Mutating an antibody Fv against a bacterial globin

The starting design was an antibody Fv, a pair of heavy and light variable domains, set against a mostly helical face of a globin from the Terrabacteria group. The effects that follow come from computed structures rather than measurements, and real binding may differ.

Target sequence: MEQTLYDQVGGEPFFEKLVAAFYVAIEQDELLRPMYPEDLEDSKRTMVLFLSQYWGGPTTYMQERGHPRLRMRHAPFRITKMARDHWMIAMSSALESVRSELTVDQFEEMTAYFEMAAHQMRNV

Starting design: VH: EVQLVQSGAEVKKPGESLNISCKASGYSFANRYIAWVRQLPGKGLEWMGIIYPGDSDTRYSPSFQGQVTISADKSISTAYLQWRSLKASDSAVYYCARQSWITNIMDLWGRGTLVTVSS VL: QSVLTQPPSVSGAPGQRVTISCAGSSSNLGVSNNVYWYQQLPGTAPKLLIYGNDQRASGVPDRFSGSKSGTSASLAITGLQAEDEADYYCQSSDSSSISDAVFGTGTKVTVL

Here is the predicted structure of the unmutated complex.
């Protein structure tokens, strides 16, 4: 039986590590930081849950997203081309920080997803 | 099968226009970047620029900005490299490659298009 | 255009080990930059050999290995075979200059 990518990379702890590294980069980016809330913990948790479910983990994100007060986002808003490029730089640094935990195919799959996601955020 | 199929060799004169193509198959063309790479006779590889076909977002190497146009038609899974006015110094092999935007990895290459510009 | 410096050529007899250096700077081959290696057989397009400094691409024999130290990287070929005669290019990634690839000057490997 073939495992999900979620199981293959070590489950939620992997995504917690990836997301933590991503938000370290966000905090250091002068263009992106103002676009996020002062307290980043809800943003981090939301992203961990979404990515976990996207790659075949628990459906916690969907259960919480059905709640009227909660919606999932890759970024807080639709963003300009410049802000998208900054977002990709932050994500690239996060992926590189966990590169040794991924096979070639896993790394390429995750990279392609985030590239597509970044383009879906651009509307201005 | 996953591949990039490039248009055939071209023999042109200085001042002529040219549009060479790179057709993708076997994967989602709109969601993966295409880069163009020049190789002058007997020389190494030079990155020219990149396009995301889904929204036509395009970036050029400073050395090639204004020298060529990179475009894509996602309805036929085809990327293009275009000159308005060729120079003899444009004689080269031109490759298209599928490139990661984040990492710069080029994991899939076309076979190249030989362009010869001579008077 | 920024470039990574490689020796123009290296050679070896069948079965021997050859290495190809790739020298850069802190801006294109620093601590946070990864190096990739491509093989270009005569008359063909380049093919990815090594990514992430030291990981082999799918289908690449284990006689090919990569490494990186400081602002230098190296490709080693052990058990050199006639079919390894090709041009080899290093390439860096730069997280601060997203999408812009930097190629090395290229090295011709000759099998004696």
């Amino acid at each position: 039986m073939e495992q999900t990518l979620y199981d293959q990379v070590g489950g939620e702890p992997f995504f917690e590590k990836l997301v933590a590294a991503f938000y370290v980069a966000i905090e250091q980016d002068e263009l992106l930081r103002p676009m996020y809330p002062e307290d980043l913990e809800d943003s981090k948790r939301t992203m961990v849950l979404f990515l976990s479910q996207y790659w075949g983990g628990p459906t916690t994100y969907m259960q919480e997203r059905g709640h009227p007060r909660l919606r999932m986002r890759h970024a807080p808003f639709r963003i300009t081309k410049m802000a998208r490029d900054h977002w990709m730089i932050a994500m690239s640094s996060a992926l590189e920080s966990v590169r040794s935990e991924l096979t070639v195919d896993q790394f390429e799959e995750m990279t392609a997803y985030f590239e597509m996601a970044a383009h879906q955020m651009r509307n201005v | 099968e996953v591949q990039l199929v490039q248009s055939g060799a071209e023999v042109k004169k200085p001042g002529e226009s040219l549009n060479i193509s790179c057709k993708a198959s076997g994967y989602s063309f709109a969601n993966r970047y295409i880069a163009w790479v020049r190789q002058l006779p007997g020389k190494g590889l030079e990155w020219m620029g990149i396009i995301y076909p889904g929204d036509s977002d395009t970036r050029y190497s400073p050395s090639f900005q204004g020298q060529v146009t990179i475009s894509a038609d996602k309805s036929i899974s085809t990327a293009y490299l275009q000159w308005r006015s060729l120079k003899a110094s444009d004689s080269a092999v031109y490759y298209c490659a599928r490139q990661s935007w984040i990492t710069n990895i080029m994991d899939l290459w076309g076979r190249g298009t030989l362009v010869t510009v001579s008077s | 255009q920024s470039v990574l410096t490689q020796p123009p050529s290296v050679s070896g007899a069948p079965g021997q080990r050859v290495t190809i250096s790739c020298a850069g700077s802190s801006s294109n081959l620093g601590v946070s930059n990864n190096v990739y290696w491509y093989q270009q057989l005569p008359g063909t397009a380049p093919k990815l050999l090594i990514y992430g400094n030291d990981q082999r691409a799918s289908g690449v024999p284990d006689r090919f290995s990569g490494s990186k130290s400081g602002t230098s990287a190296s490709l080693a070929i052990t058990g050199l075979q006639a079919e390894d005669e090709a041009d080899y290019y290093c390439q860096s990634s730069d997280s601060s200059s997203i999408s812009d690839a930097v190629f090395g000057t290229g090295t011709k490997v000759t099998v004696l």

Residues are numbered sequentially along each chain. Heavy CDR-H3 occupied the middle of the site, with W101, I102 and T103 against a patch that included the target's M88, F107 and E115. On one side, heavy Y33, Y52, D55 and D57 surrounded target H119. On the other, light N34 hydrogen-bonded to target E96, and light Y51 and Q55 to target R99. Each mutant was made from, and compared with, the best design so far, called the reference.

Heavy D107R, in CDR-H3, improved the modelled interface. The aspartate had sat near the like charge of target E108, whereas arginine formed salt bridges with E108 and D105 and packed on V104. Turning repulsion into attraction probably explained the gain, although light G52 and D54 also picked up contacts with target R99. This mutant became the reference.

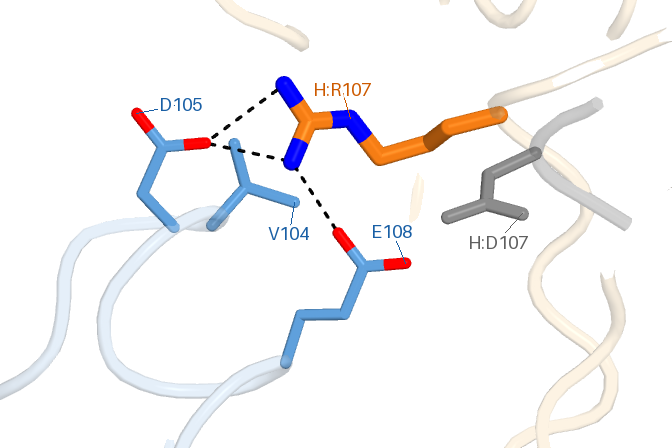
Heavy D107R beside target V104, D105 and E108, with the old side chain gray, the new one orange and target residues blue. In every panel, a dashed line is a polar contact in that particular model; the discussion ignores those that don't recur across predictions.

Heavy S100A with light Q55E gave a far poorer predicted binder. The serine, in CDR-H3, had hydrogen-bonded to target E115, and the glutamine, in CDR-L2, to target R99. Glutamate might seem a natural partner for arginine, but the mutant could not be placed reliably on the target, so there were no new contacts to explain the result. Neither mutation was kept.

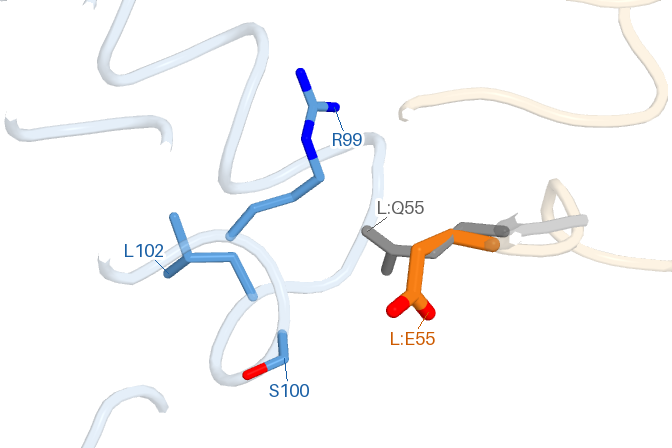
Light Q55E with target R99, S100 and L102.

With light Y51N, a framework mutation, the modelled interface was about as good as before. Tyrosine had packed on target V104 and hydrogen-bonded to its backbone. Asparagine kept the packing and bonded to target R99 instead, while light G52, D54 and Q55 lost their polar contacts with that arginine and light Y36 gained one. The exchange appeared to balance out, and the reference stayed.

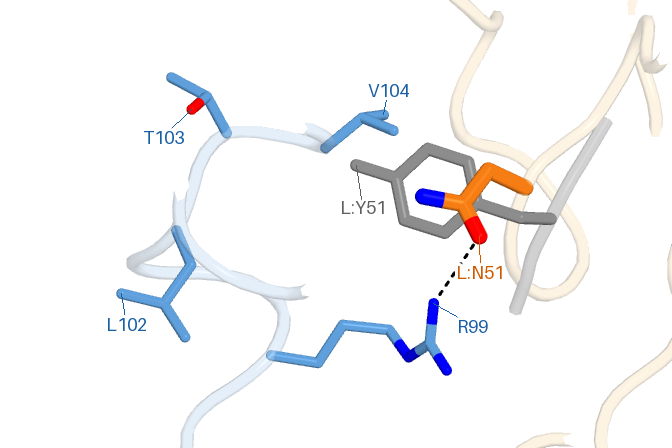
Light Y51N with target R99, L102, T103 and V104.

Light Y51R made the modelled interface deteriorate sharply. Arginine still touched target V104 but lost the backbone hydrogen bond, and heavy I102 lost its packing on target T111 and E115. Since asparagine had given up the same bond harmlessly, the likelier problem was a long, positive side chain near target R99. The tyrosine was retained.

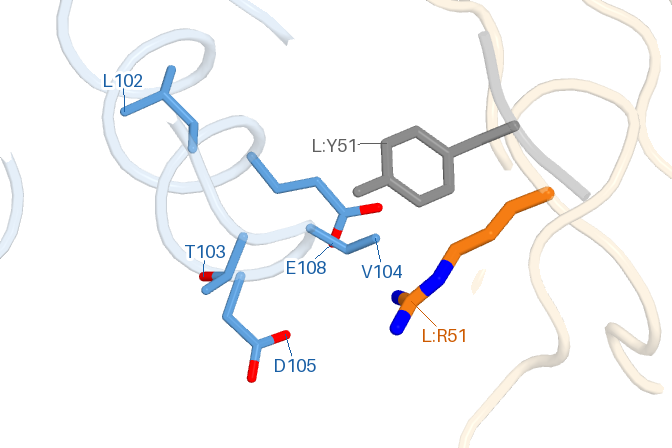
Light Y51R with target L102, T103, V104, D105 and E108.

Heavy T103V and light S95I together produced a better predicted binder. In CDR-H3, valine packed on target F107 as threonine had, but with a methyl group replacing the hydroxyl, which plausibly suited the aromatic ring. In CDR-L3, isoleucine reached target E96, where serine had made no lasting contact. Either mutation could have supplied the gain, which came despite losing the bond from heavy S100 to target E115 and the salt bridge from light D54 to target R99. Both entered the reference.

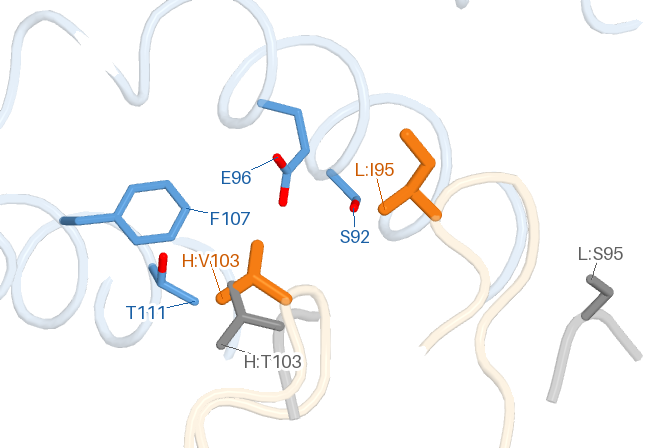
Heavy T103V and light S95I with target S92, E96, F107 and T111.

Light N34V, in CDR-L1, left the modelled interface essentially level. Asparagine had hydrogen-bonded to target E96, and valine simply rested against it. That bond therefore seemed dispensable when a compact side chain took its place. The mutation was not carried forward.

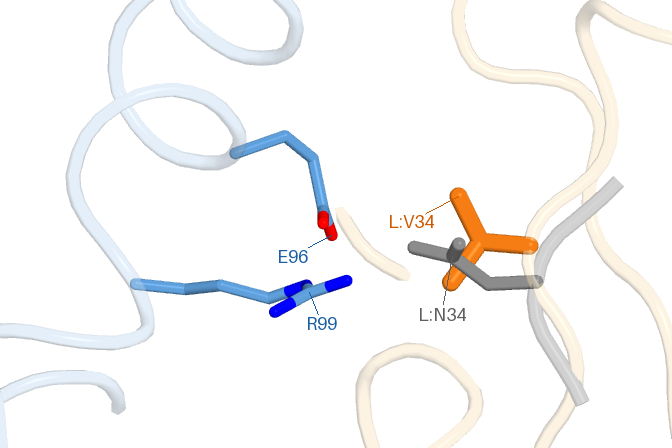
Light N34V with target E96 and R99.

The mutant carrying heavy Y33L, in CDR-H1, was a much poorer predicted binder. Tyrosine had packed on target E115 and H119 and hydrogen-bonded to the histidine. Leucine, shorter and without a hydroxyl, made no stable contact, and heavy D55 and D57 also lost touch with H119. The tyrosine, which was kept, appeared to organize this whole corner of the interface.

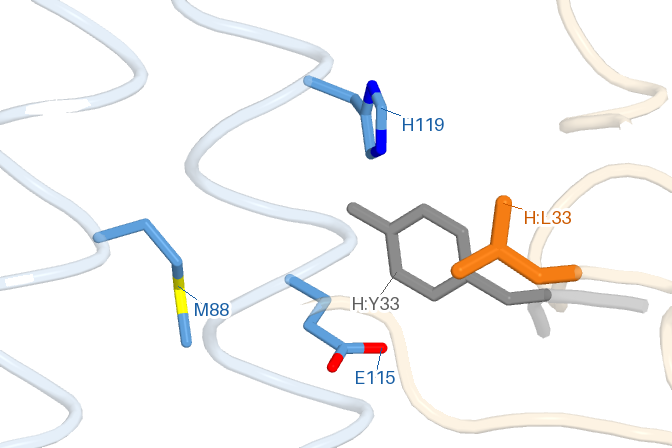
Heavy Y33L with target M88, E115 and H119.

When heavy S100A was combined with heavy I102M, the modelled interface improved. Position 100 only grazed the target, whether as serine or alanine. At 102, methionine kept the isoleucine's packing on target M88, T111 and E115 and its backbone hydrogen bonds to S92 and E115, while extending to M91, S92, L95 and F114. A flexible, unbranched side chain probably fitted this largely hydrophobic pocket more fully, although neither mutation was tested alone. The pair became part of the reference.

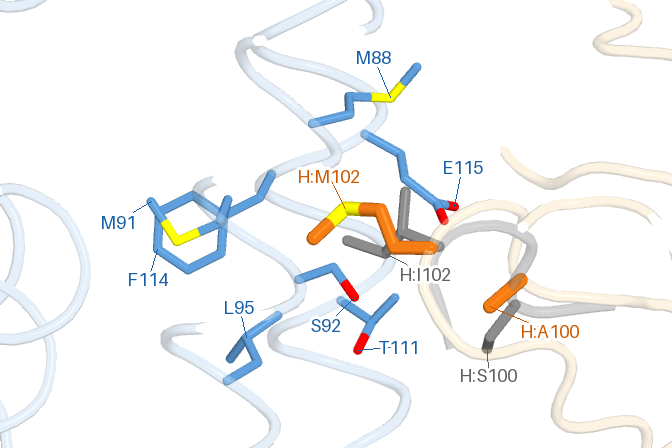
Heavy I102M and S100A with target M88, M91, S92, L95, T111, F114 and E115.

Heavy I105L with light I98V yielded a comparable predicted binder. In CDR-H3, leucine added target V104 and F107 to the isoleucine's contact with E108, while in CDR-L3 valine preserved the packing on target I89. Heavy W101, however, lost its packing on target D85 and I89. These conservative mutations seemed to redistribute contacts without net benefit, and the reference was unchanged.

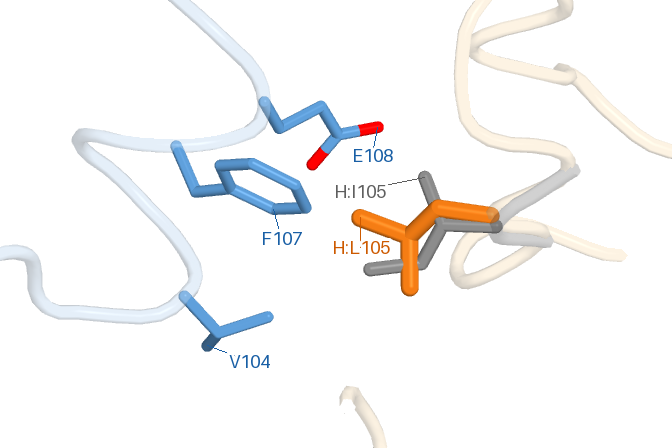
Heavy I105L with target V104, F107 and E108.

Under heavy A100Q and light N34Y, the modelled interface deteriorated greatly. Glutamine gained hydrogen bonds to target T111 and the E108 backbone, where alanine had hardly made contact. Tyrosine gave up the bond to target E96 and packed on R99 and F107, while light G52 and Q55 each lost a hydrogen bond to R99. The larger side chains may have crowded existing contacts, and both were discarded.

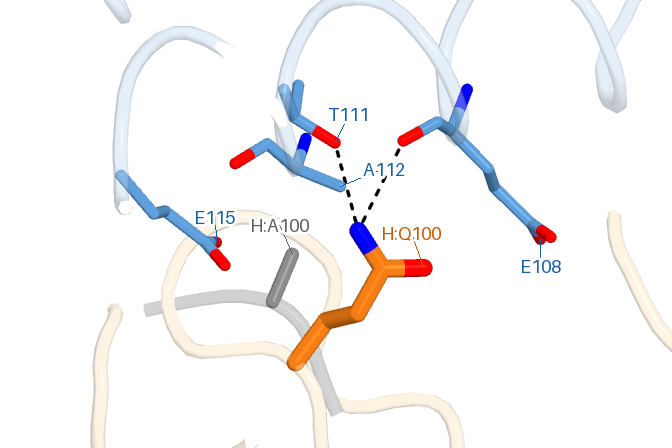
Heavy A100Q with target E108, T111, A112 and E115.

Heavy N31K paired with light Y51R was a markedly poorer predicted binder. Lysine, in CDR-H1, lay on target M116 just as asparagine had. Arginine lost the tyrosine's packing on target R99 and F107 and exchanged its bond to the V104 backbone for one to the L102 backbone. Light Y51R had already been damaging alone, making it the likelier cause, and neither mutation was adopted.

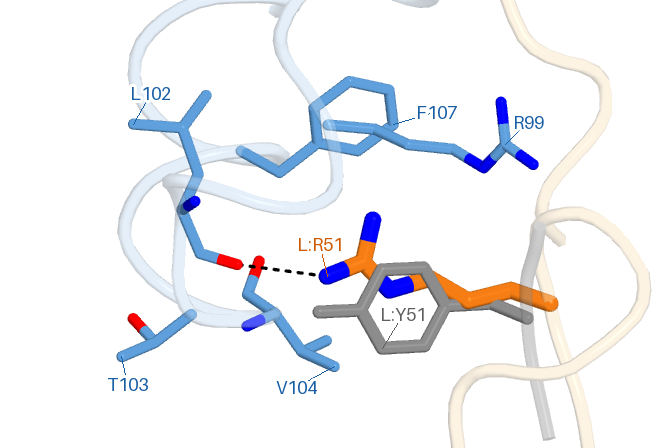
Light Y51R with target R99, L102, T103, V104 and F107.

Light G52D and Q55N, both in CDR-L2, caused a large deterioration in the modelled interface. Aspartate replaced the glycine's backbone bond to target R99 with a salt bridge, but also approached the like charge of target E96. Asparagine, one methylene shorter than glutamine, lost both its packing and its hydrogen bonds with R99. The salt bridge apparently could not offset the repulsion, the lost reach or both, so the reference stood.

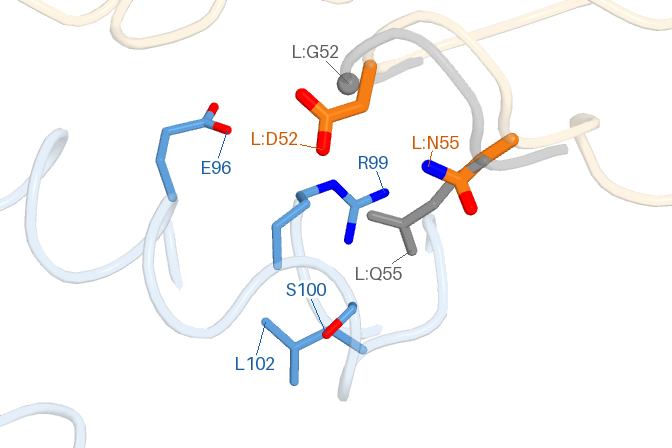
Light Q55N and G52D with target E96, R99, S100 and L102.

Reverting two CDR-H3 positions with heavy M102I and V103T made a far poorer predicted binder. Isoleucine packed only on target M88 and S92, losing the rest of the pocket and the backbone hydrogen bonds, while threonine still met target F107. This supported the value of the methionine and valine as a pair, with the contacts pointing mainly to the methionine. Both remained in the reference.

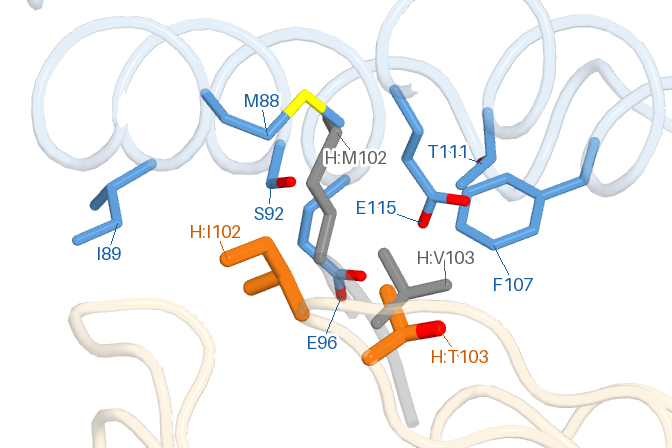
Heavy M102I and V103T with target M88, I89, S92, E96, F107, T111 and E115.

Heavy I105F made little difference to the modelled interface. Phenylalanine kept the isoleucine's contact with target E108 and added F107. Heavy R32 and R98 formed salt bridges with E108, while heavy R107 stopped packing on it. The position seemed to accept varied hydrophobic side chains without rewarding extra bulk, and isoleucine stayed.

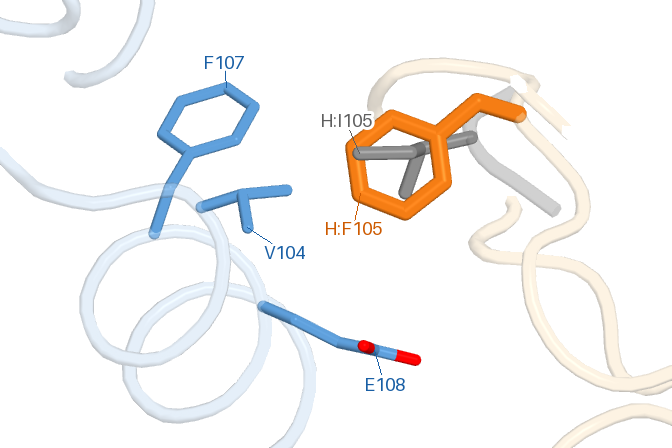
Heavy I105F with target V104, F107 and E108.

With heavy N31Y and light A57Y, the modelled interface deteriorated substantially. The heavy tyrosine packed on target M116, as asparagine had, and the light tyrosine reached from CDR-L2 to target V104, which alanine had not. Heavy W101 lost its packing on target D85 and I89, but that had also happened in a neutral mutant, so the contacts offered no clear explanation. Both mutations were set aside.

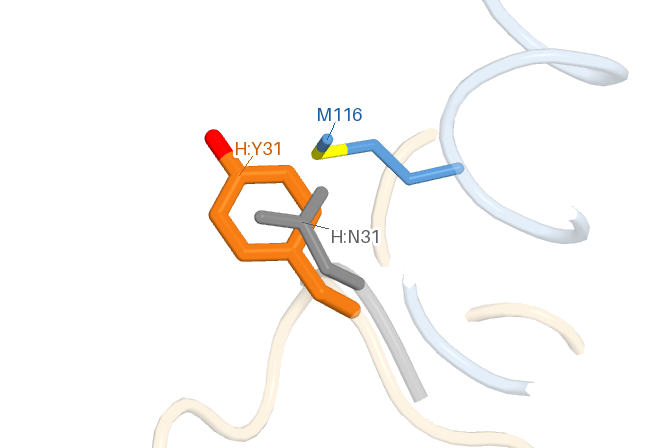
Heavy N31Y with target M116.

Heavy V103G with light N34Y was a much poorer predicted binder. Glycine lost the valine's packing on target F107, and neighbouring heavy M102 lost its backbone bond to target S92. Tyrosine pressed on target E96 and R99 in place of the asparagine's hydrogen bond to E96. A looser CDR-H3, excess bulk in CDR-L1 or both may have been responsible, and the reference was kept.

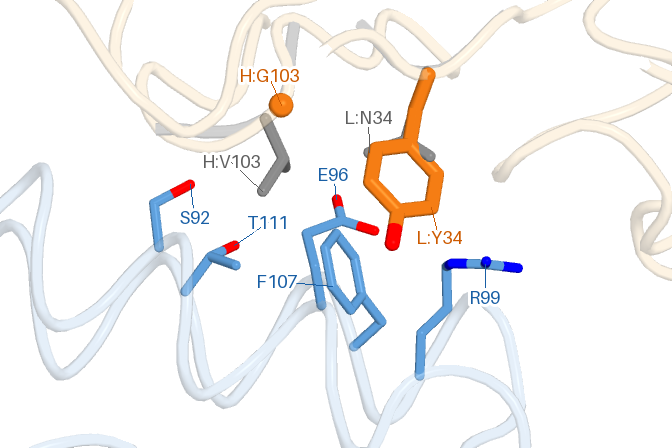
Heavy V103G and light N34Y with target S92, E96, R99, F107 and T111.

The best design overall carried heavy S100A, I102M, T103V and D107R, together with light S95I. It was a far better predicted binder than the starting design, and its interface was modelled with confidence.

Final design: VH: EVQLVQSGAEVKKPGESLNISCKASGYSFANRYIAWVRQLPGKGLEWMGIIYPGDSDTRYSPSFQGQVTISADKSISTAYLQWRSLKASDSAVYYCARQAWMVNIMRLWGRGTLVTVSS VL: QSVLTQPPSVSGAPGQRVTISCAGSSSNLGVSNNVYWYQQLPGTAPKLLIYGNDQRASGVPDRFSGSKSGTSASLAITGLQAEDEADYYCQSSDISSISDAVFGTGTKVTVL

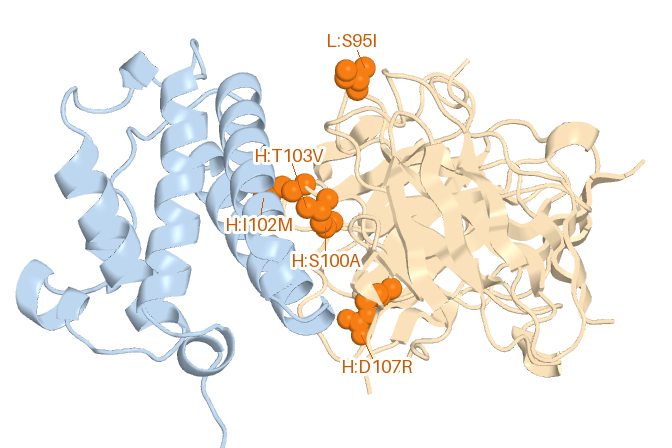
The whole final complex, with the target pale blue, the binder pale orange and side chains that differ from the start as orange spheres.

For this target, the predictions favor a hydrophobic CDR-H3 flanked by well-matched polar contacts. At the centre, they favor methionine at heavy 102 for the pocket lined by target M88, M91, L95 and F114, and valine at heavy 103 against target F107, with heavy W101 lying across target M88 and I89. They also favor arginine at heavy 107, facing the acidic target D105 and E108, and tyrosine at heavy 33 to hold target H119. Around target R99, the preferred arrangement was light G52 and Q55 with an uncharged residue at light 51.

Heavy 105 tolerated several hydrophobic side chains, and light 34 accepted asparagine or valine. The clearest things to avoid were aspartate at heavy 107, leucine at heavy 33 and arginine at light 51. Tyrosine at light 34, glutamine at heavy 100, glycine at heavy 103 and new acidic residues in CDR-L2 also appeared unfavorable, though each was seen only alongside another mutation. Extra contacts did not by themselves make a better predicted binder, and they seemed to help most when they filled the central pocket or relieved a charge repulsion.